# Side-chain replacements in a nanobody against a DUF600 domain-containing protein

The target is a DUF600 domain-containing protein, with the sequence: MTYEDLYRRIAQIVFSCGPKGARELIVKAELFADDEGGEYQFDYLDENGEPDWFEPDAQAIGDLTEALKDFQQYFVDNEMTEGKPVWNKCIVVINVPEESISIDVQYE

The starting binder is a 116-residue nanobody (VHH): QLQLVESGGGLVQAGGSLRLSCTASGSTFLAGWFRQGPGKEREFVAYIIWFIGNTYYADSVKGRFTISRDNAKNTLYLQMNSLKSEDTAVYYCAARPPGRRPASVWGKGTRVTVSS

Here is the predicted structure of the unmutated complex.
Amino acid sequence: MTYEDLYRRIAQIVFSCGPKGARELIVKAELFADDEGGEYQFDYLDENGEPDWFEPDAQAIGDLTEALKDFQQYFVDNEMTEGKPVWNKCIVVINVPEESISIDVQYE
Amino acid sequence: QLQLVESGGGLVQAGGSLRLSCTASGSTFLAGWFRQGPGKEREFVAYIIWFIGNTYYADSVKGRFTISRDNAKNTLYLQMNSLKSEDTAVYYCAARPPGRRPASVWGKGTRVTVSS
């Protein structure tokens, strides 16, 4: 699975669970070890730019956790950790009208 | 409890510049500025994702306003350039702390008046 395939997979999951009318989808994720899942904050900006939260269903959260763990593993498999433990925190931002995604991985 | 305190409002001539500040008492994840002009509904101005620095602007202020933050001072800024009379409003700082289902926190606002 390529880097771009992983980005696309993550984007598809987050897009599918975003509120109607959202202009930005913002996910803060912290991944736990093994099968513990993760801790998430899901926010969005509505059509007027006002922020609120949303809660995906359990299937979507499970799918997102699986996709993010595969993305994490991609860093390990491709020696992208620069000698550090692999990241376990990230921020995913989707611009809904432009259909773009950024994933900012965070160490520490 | 997160608290936000705005400062920097005042009277300024059209074409001028002004910098607003908003000091937070604790951690923020999403932070931004909104404004309410006379007889108008509150409207979005600018927003920043604190940790990564991504910024978003209302079309009416793009190219003239810049949102930024200072992590060390726990302070949000709005640099307003090329001010117009339409920018006259009470400007509110708003933030959402880290955590699941946070409530938005609002400052009391700071008044900006742009004179011709």

The site lies mostly on β-strands of the target. It combines nonpolar residues (I26, L45, P51, I91, V93) with acidic ones (E24, D43, E50, D104), along with K28, Q41 and a loop residue, E55. The nanobody meets it with framework residues and all three complementarity-determining regions (CDRs). Numbering is sequential along each chain and follows no antibody scheme.

All structures and binding changes are computational predictions, not experimental observations. Each variant is compared with the baseline, the best design up to that point.

## 1. P98N

Relative to the starting baseline, P98N makes the predicted interaction neither stronger nor weaker. The CDR3 proline only grazes target Q41, whereas asparagine hydrogen-bonds to target K28, and binder F29 gains contact with target D43. The added contacts bring no clear benefit, and proline is kept.

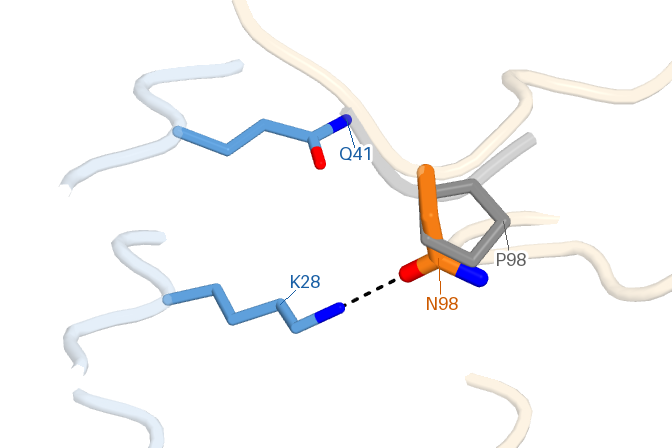
P98N beside target K28 and Q41, with the old side chain in gray, the new one in orange and target residues in blue. These views use one predicted model apiece and draw its polar contacts as dashes; some don't hold up in repeat predictions, and the text doesn't count them.

## 2. R96W

R96W is predicted to be a strongly affinity-reducing change. In CDR3, R96 forms a salt bridge with target D43 and rests against P51 and D52. The variant has no reliable bound structure, but tryptophan's bulk and lack of charge are plausible causes.

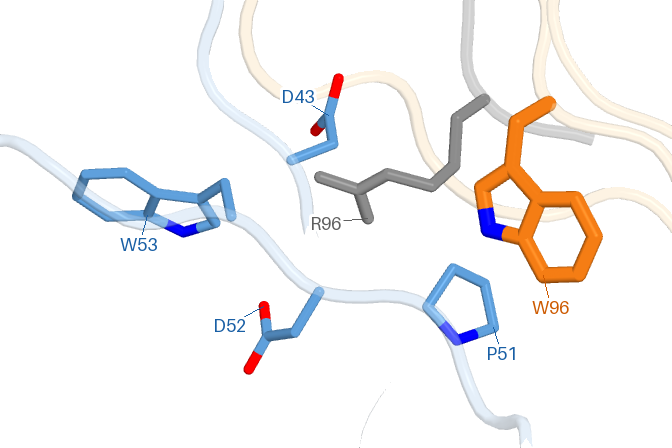
R96W with target D43, P51, D52 and W53.

## 3. Y47K

According to the structural model, Y47K greatly decreases binding. The tyrosine, at the start of CDR2, lies against target L45 and P51. The lysine variant cannot be placed with confidence; a flexible, charged chain is probably a poor substitute for a ring on this nonpolar patch.

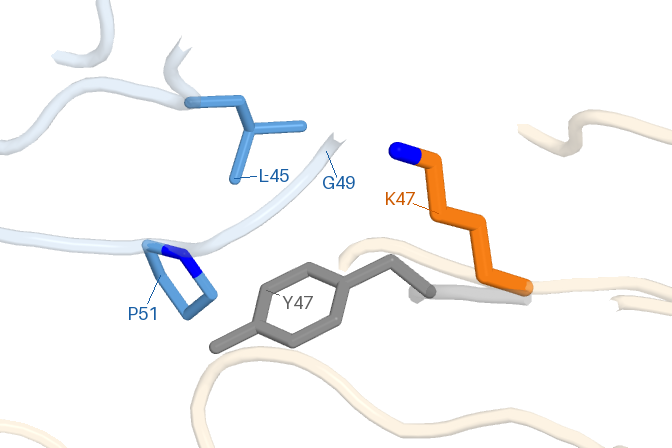
Y47K with target L45, G49 and P51.

## 4. R100K

R100K makes the computed interaction weaker than the baseline's. This CDR3 arginine forms a salt bridge with target E55, and the contacts of lysine are uncertain. Since both are positive, arginine's reach or hydrogen-bonding geometry may matter.

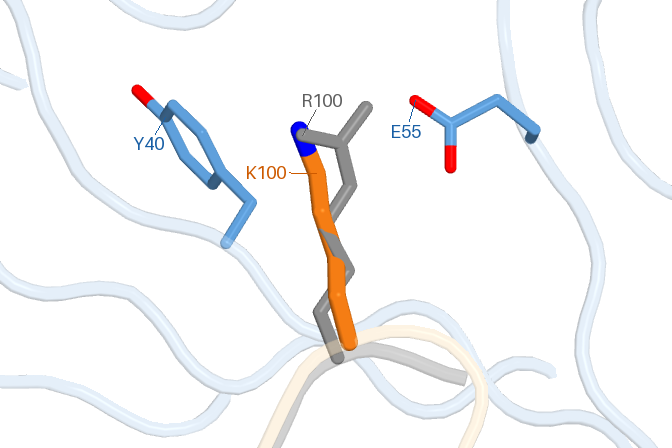
R100K with target Y40 and E55.

## 5. L30E

L30E brings a large reduction in predicted affinity. The CDR1 leucine sits against target I26 and D43. No dependable complex emerges with glutamate, which would presumably put a negative charge beside both a hydrocarbon side chain and another acid.

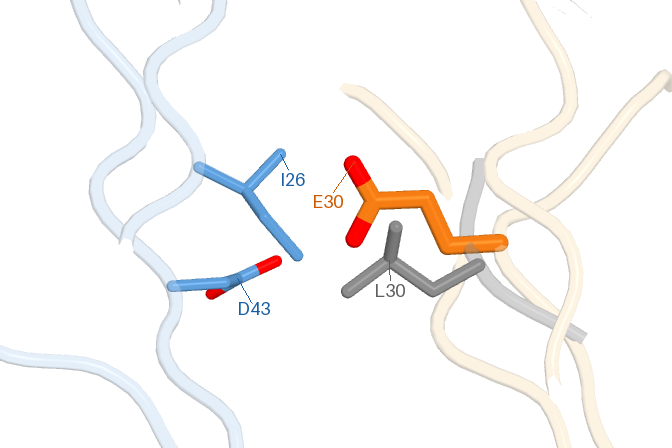
L30E, overlaid on the earlier design's pose, with target I26 and D43.

## 6. R101V

In the model, R101V decreases binding. R101 of CDR3 leans on target W53 and pairs with E55. The variant's arrangement is unresolved, but a short, neutral valine cannot form the salt bridge and may not reach the tryptophan.

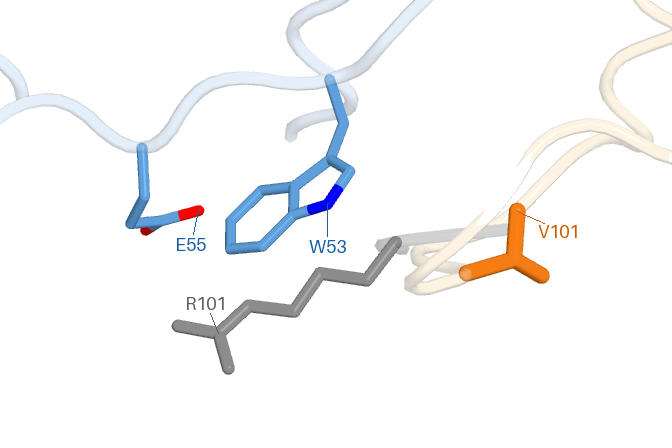
R101V with target W53 and E55.

## 7. R96H

Compared with the baseline, R96H weakens the predicted interaction. Histidine is shorter than arginine and mostly uncharged at neutral pH, so it probably fails to preserve the salt bridge to target D43. Its own contacts cannot be assigned reliably.

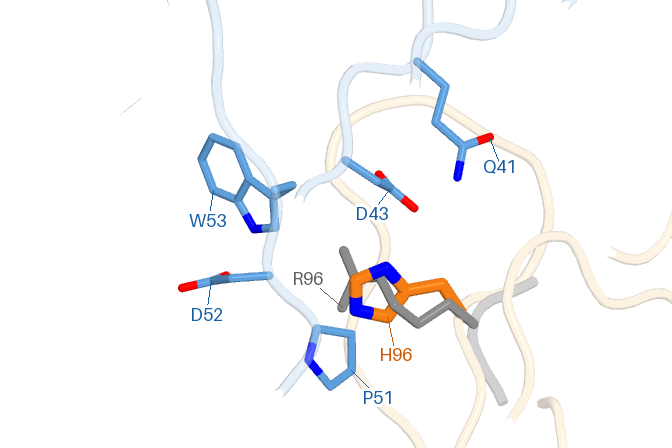
R96H with target Q41, D43, P51, D52 and W53.

## 8. S104D

S104D is computed to reduce affinity sharply. This serine, late in CDR3, only brushes target P51, and the variant has no trustworthy pose, so the contacts do not explain the loss. Repulsion from nearby target acids such as E50 and D52 is one possibility.

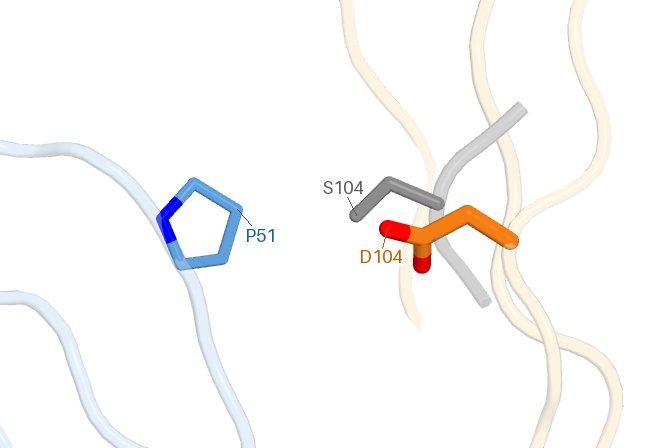
S104D with target P51.

## 9. Y56A

The model indicates that Y56A decreases binding. Y56, at the far end of CDR2, packs against target E24. Removing the ring probably leaves that surface uncovered, although the alanine variant's placement is uncertain.

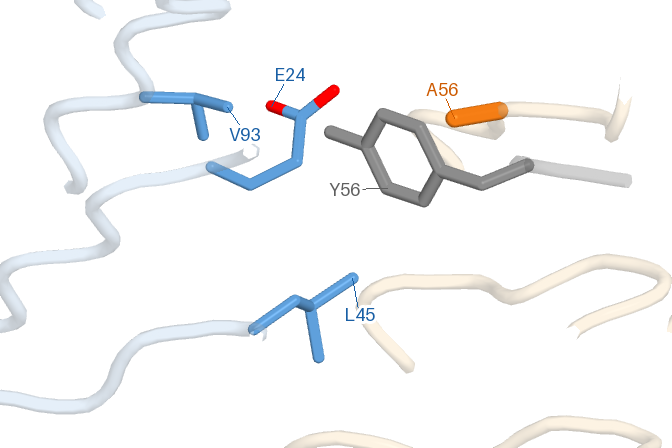
Y56A with target E24, L45 and V93.

## 10. P97L

P97L makes the modelled interaction weaker than the baseline's. P97 hydrogen-bonds to target Q41 through its backbone, which leucine could in principle also do. Without a reliable variant structure the cause is unclear, but proline's rigidity may help shape CDR3.

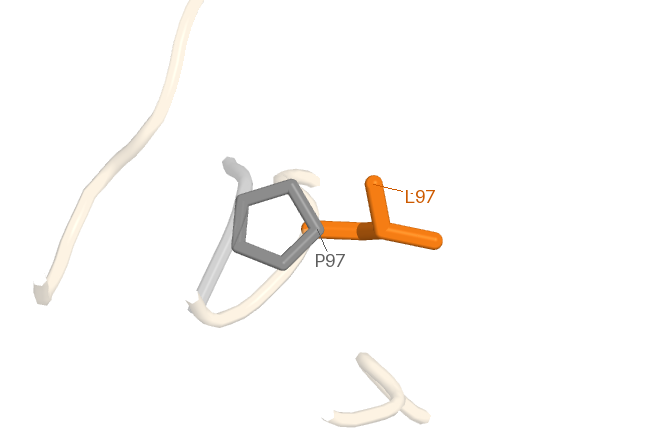
P97L, with no target residue close enough to be drawn.

## 11. I52E

I52E is predicted to be roughly affinity-neutral. The CDR2 isoleucine touches target I91 and D104, while glutamate retains only the I91 contact. The position apparently does not require a hydrophobic residue, but the replacement is not carried forward.

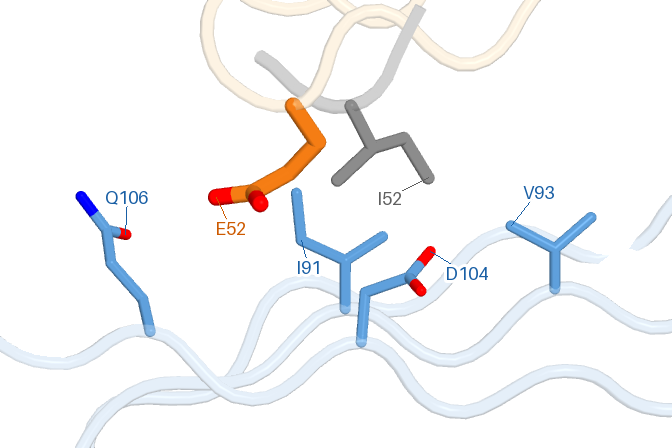
I52E with target I91, V93, D104 and Q106.

## 12. I52R

According to the model, I52R decreases binding. Arginine might be expected to pair with target D104, yet no well-defined complex replaces the one in which isoleucine meets target I91 and D104. Because glutamate is tolerated, arginine's length or positive charge is a likelier problem than polarity itself.

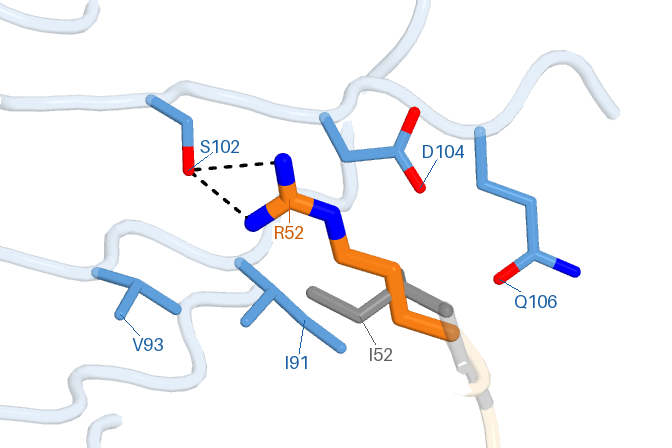
I52R with target I91, V93, S102, D104 and Q106.

## 13. F29E

Against the baseline, still the starting design, F29E makes the predicted interaction far weaker. The CDR1 phenylalanine nestles among target I26, K28, Q41 and I91. Glutamate gives no credible bound arrangement, which suggests that any attraction to K28 cannot repay the lost ring packing.

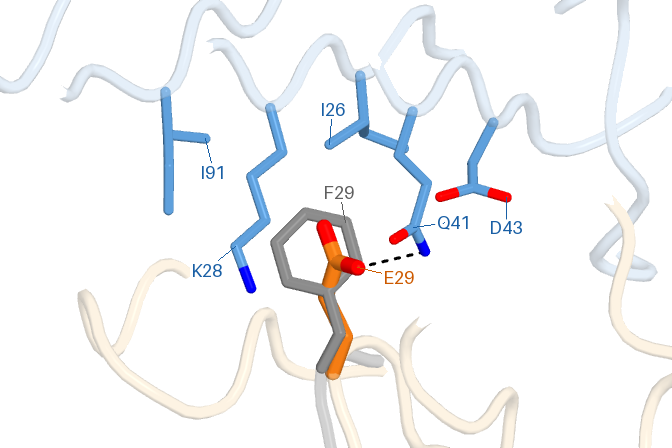
F29E with target I26, K28, Q41, D43 and I91.

## 14. F51E

F51E is an affinity-enhancing change in the modelled complex. The CDR2 phenylalanine contacts target I91; glutamate keeps that contact and adds a salt bridge to target K28. Its methylene groups appear to supply enough packing while its carboxylate reaches a complementary charge. This variant becomes the baseline.

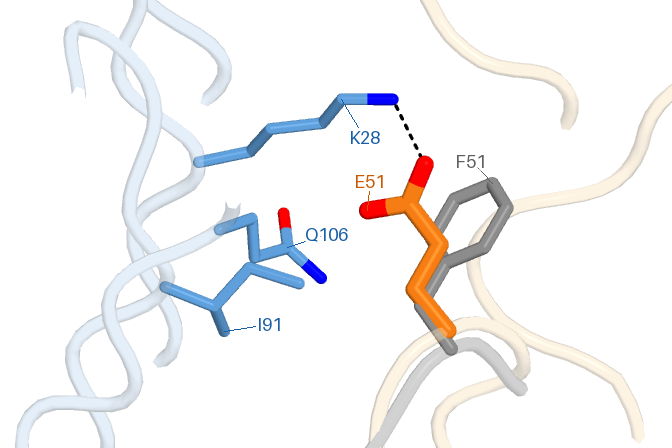
F51E with target K28, I91 and Q106.

## 15. F29L

The model predicts that F29L decreases binding. In the new baseline, F29 lies against target I26, K28 and Q41. Leucine's contacts are uncertain, but the result implies that hydrophobicity alone cannot replace the broad, flat ring.

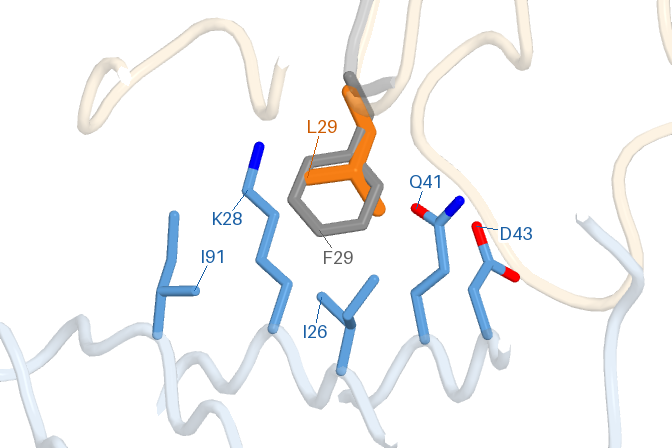
F29L with target I26, K28, Q41, D43 and I91.

## 16. R96Y

Relative to the baseline, R96Y makes the computed interaction much weaker. Tyrosine cannot reproduce the salt bridge to target D43, and whether it keeps the packing on P51 and D52 is unresolved. Tryptophan, histidine and tyrosine all fall short here, consistent with a need for a long, positive side chain.

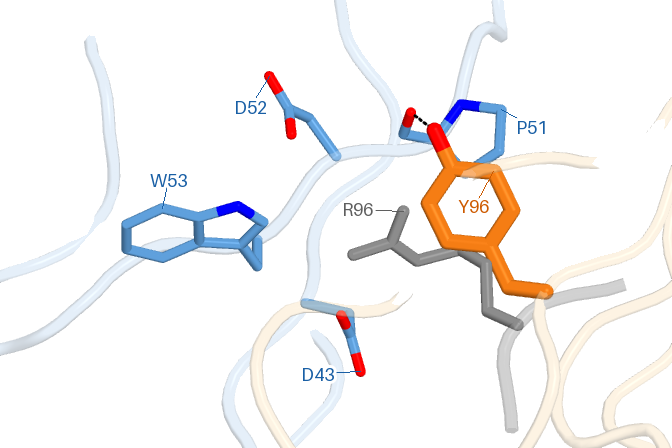
R96Y with target D43, P51, D52 and W53.

## 17. F29Y

F29Y is expected to reduce affinity. It adds only a hydroxyl to the ring that meets target I26, K28 and Q41. The variant is not confidently positioned, but the hydroxyl may lack room or a hydrogen-bonding partner.

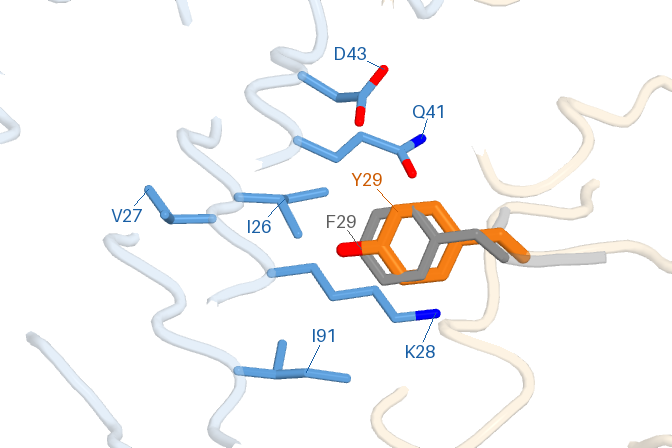
F29Y with target I26, V27, K28, Q41, D43 and I91.

## 18. P102S

According to the structural model, P102S increases binding. The CDR3 proline packs against target Q41, whereas serine only skims Q41 and W53. Elsewhere, binder F29 gains packing on target D43, and binder R96 on target D43 and W53. The benefit may therefore be indirect, with a less constrained loop letting other residues settle closer. P102S joins F51E in the baseline.

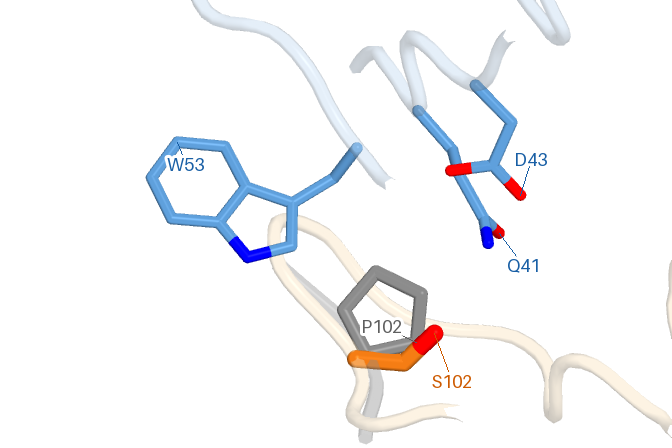
P102S with target Q41, D43 and W53.

## 19. N54Y

N54Y makes the predicted interaction stronger than the baseline's. The CDR2 asparagine scarcely reaches target S102, while tyrosine hydrogen-bonds to target E24 and lies against E24 and V93. A ring with a polar tip seems to suit this mixed surface.

Binder Y47 also gains a hydrogen bond to target E24, and binder F44 and Y56 gain contacts with target L45 and R23, respectively. Binder R101 loses packing on target E55 but retains the salt bridge. The replacement is kept.

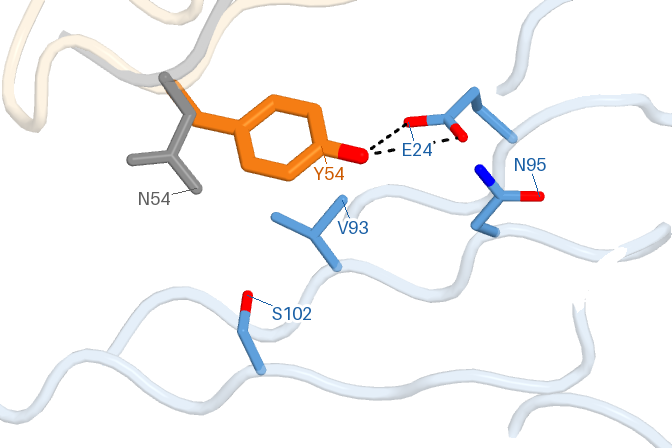
N54Y with target E24, V93, N95 and S102.

## Final design

The best design combines F51E, P102S and N54Y. It ranks far above the start in predicted binding, and its interface is modelled with confidence.

Its sequence is: QLQLVESGGGLVQAGGSLRLSCTASGSTFLAGWFRQGPGKEREFVAYIIWEIGYTYYADSVKGRFTISRDNAKNTLYLQMNSLKSEDTAVYYCAARPPGRRSASVWGKGTRVTVSS

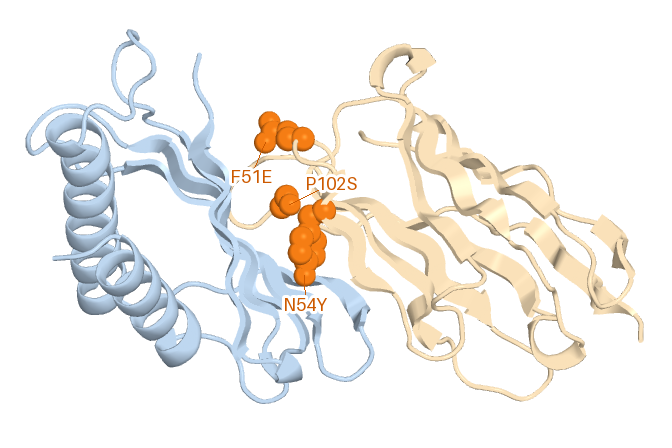
The whole final complex, with the target in pale blue, the binder in pale orange and the side chains that differ from the start as orange spheres.

## What the target wants from a binder

The predictions favor nonpolar packing on the target's strands. Binder F29 and L30 cover target I26, and phenylalanine outranks leucine, tyrosine and glutamate at position 29. Tyrosines at binder positions 47, 54 and 56 gather around target E24, L45 and V93, with Y47 and Y54 also hydrogen-bonding to E24.

They also favor precisely placed charges: arginine at binder position 96 for target D43, arginines at 100 and 101 for target E55, and glutamate at 51 for target K28. Framework R42 pairs with target E50, although no variant tests it.

In CDR3, the preferred residues are proline at 97 and serine at 102 and 104. In the final model, binder S102 hydrogen-bonds to target Q41, and binder S104 to the backbone of target P51. Asparagine at binder position 98 and glutamate at 52 are tolerated without clear gain.

The replacements to avoid most, given their large predicted losses, are acids at binder positions 29, 30 and 104, lysine at 47, and tryptophan or tyrosine at 96. Arginine at binder position 52 and lysine at 100 are also disfavored, so positive charge alone appears insufficient on this acidic target: each side chain must also fit its local surroundings.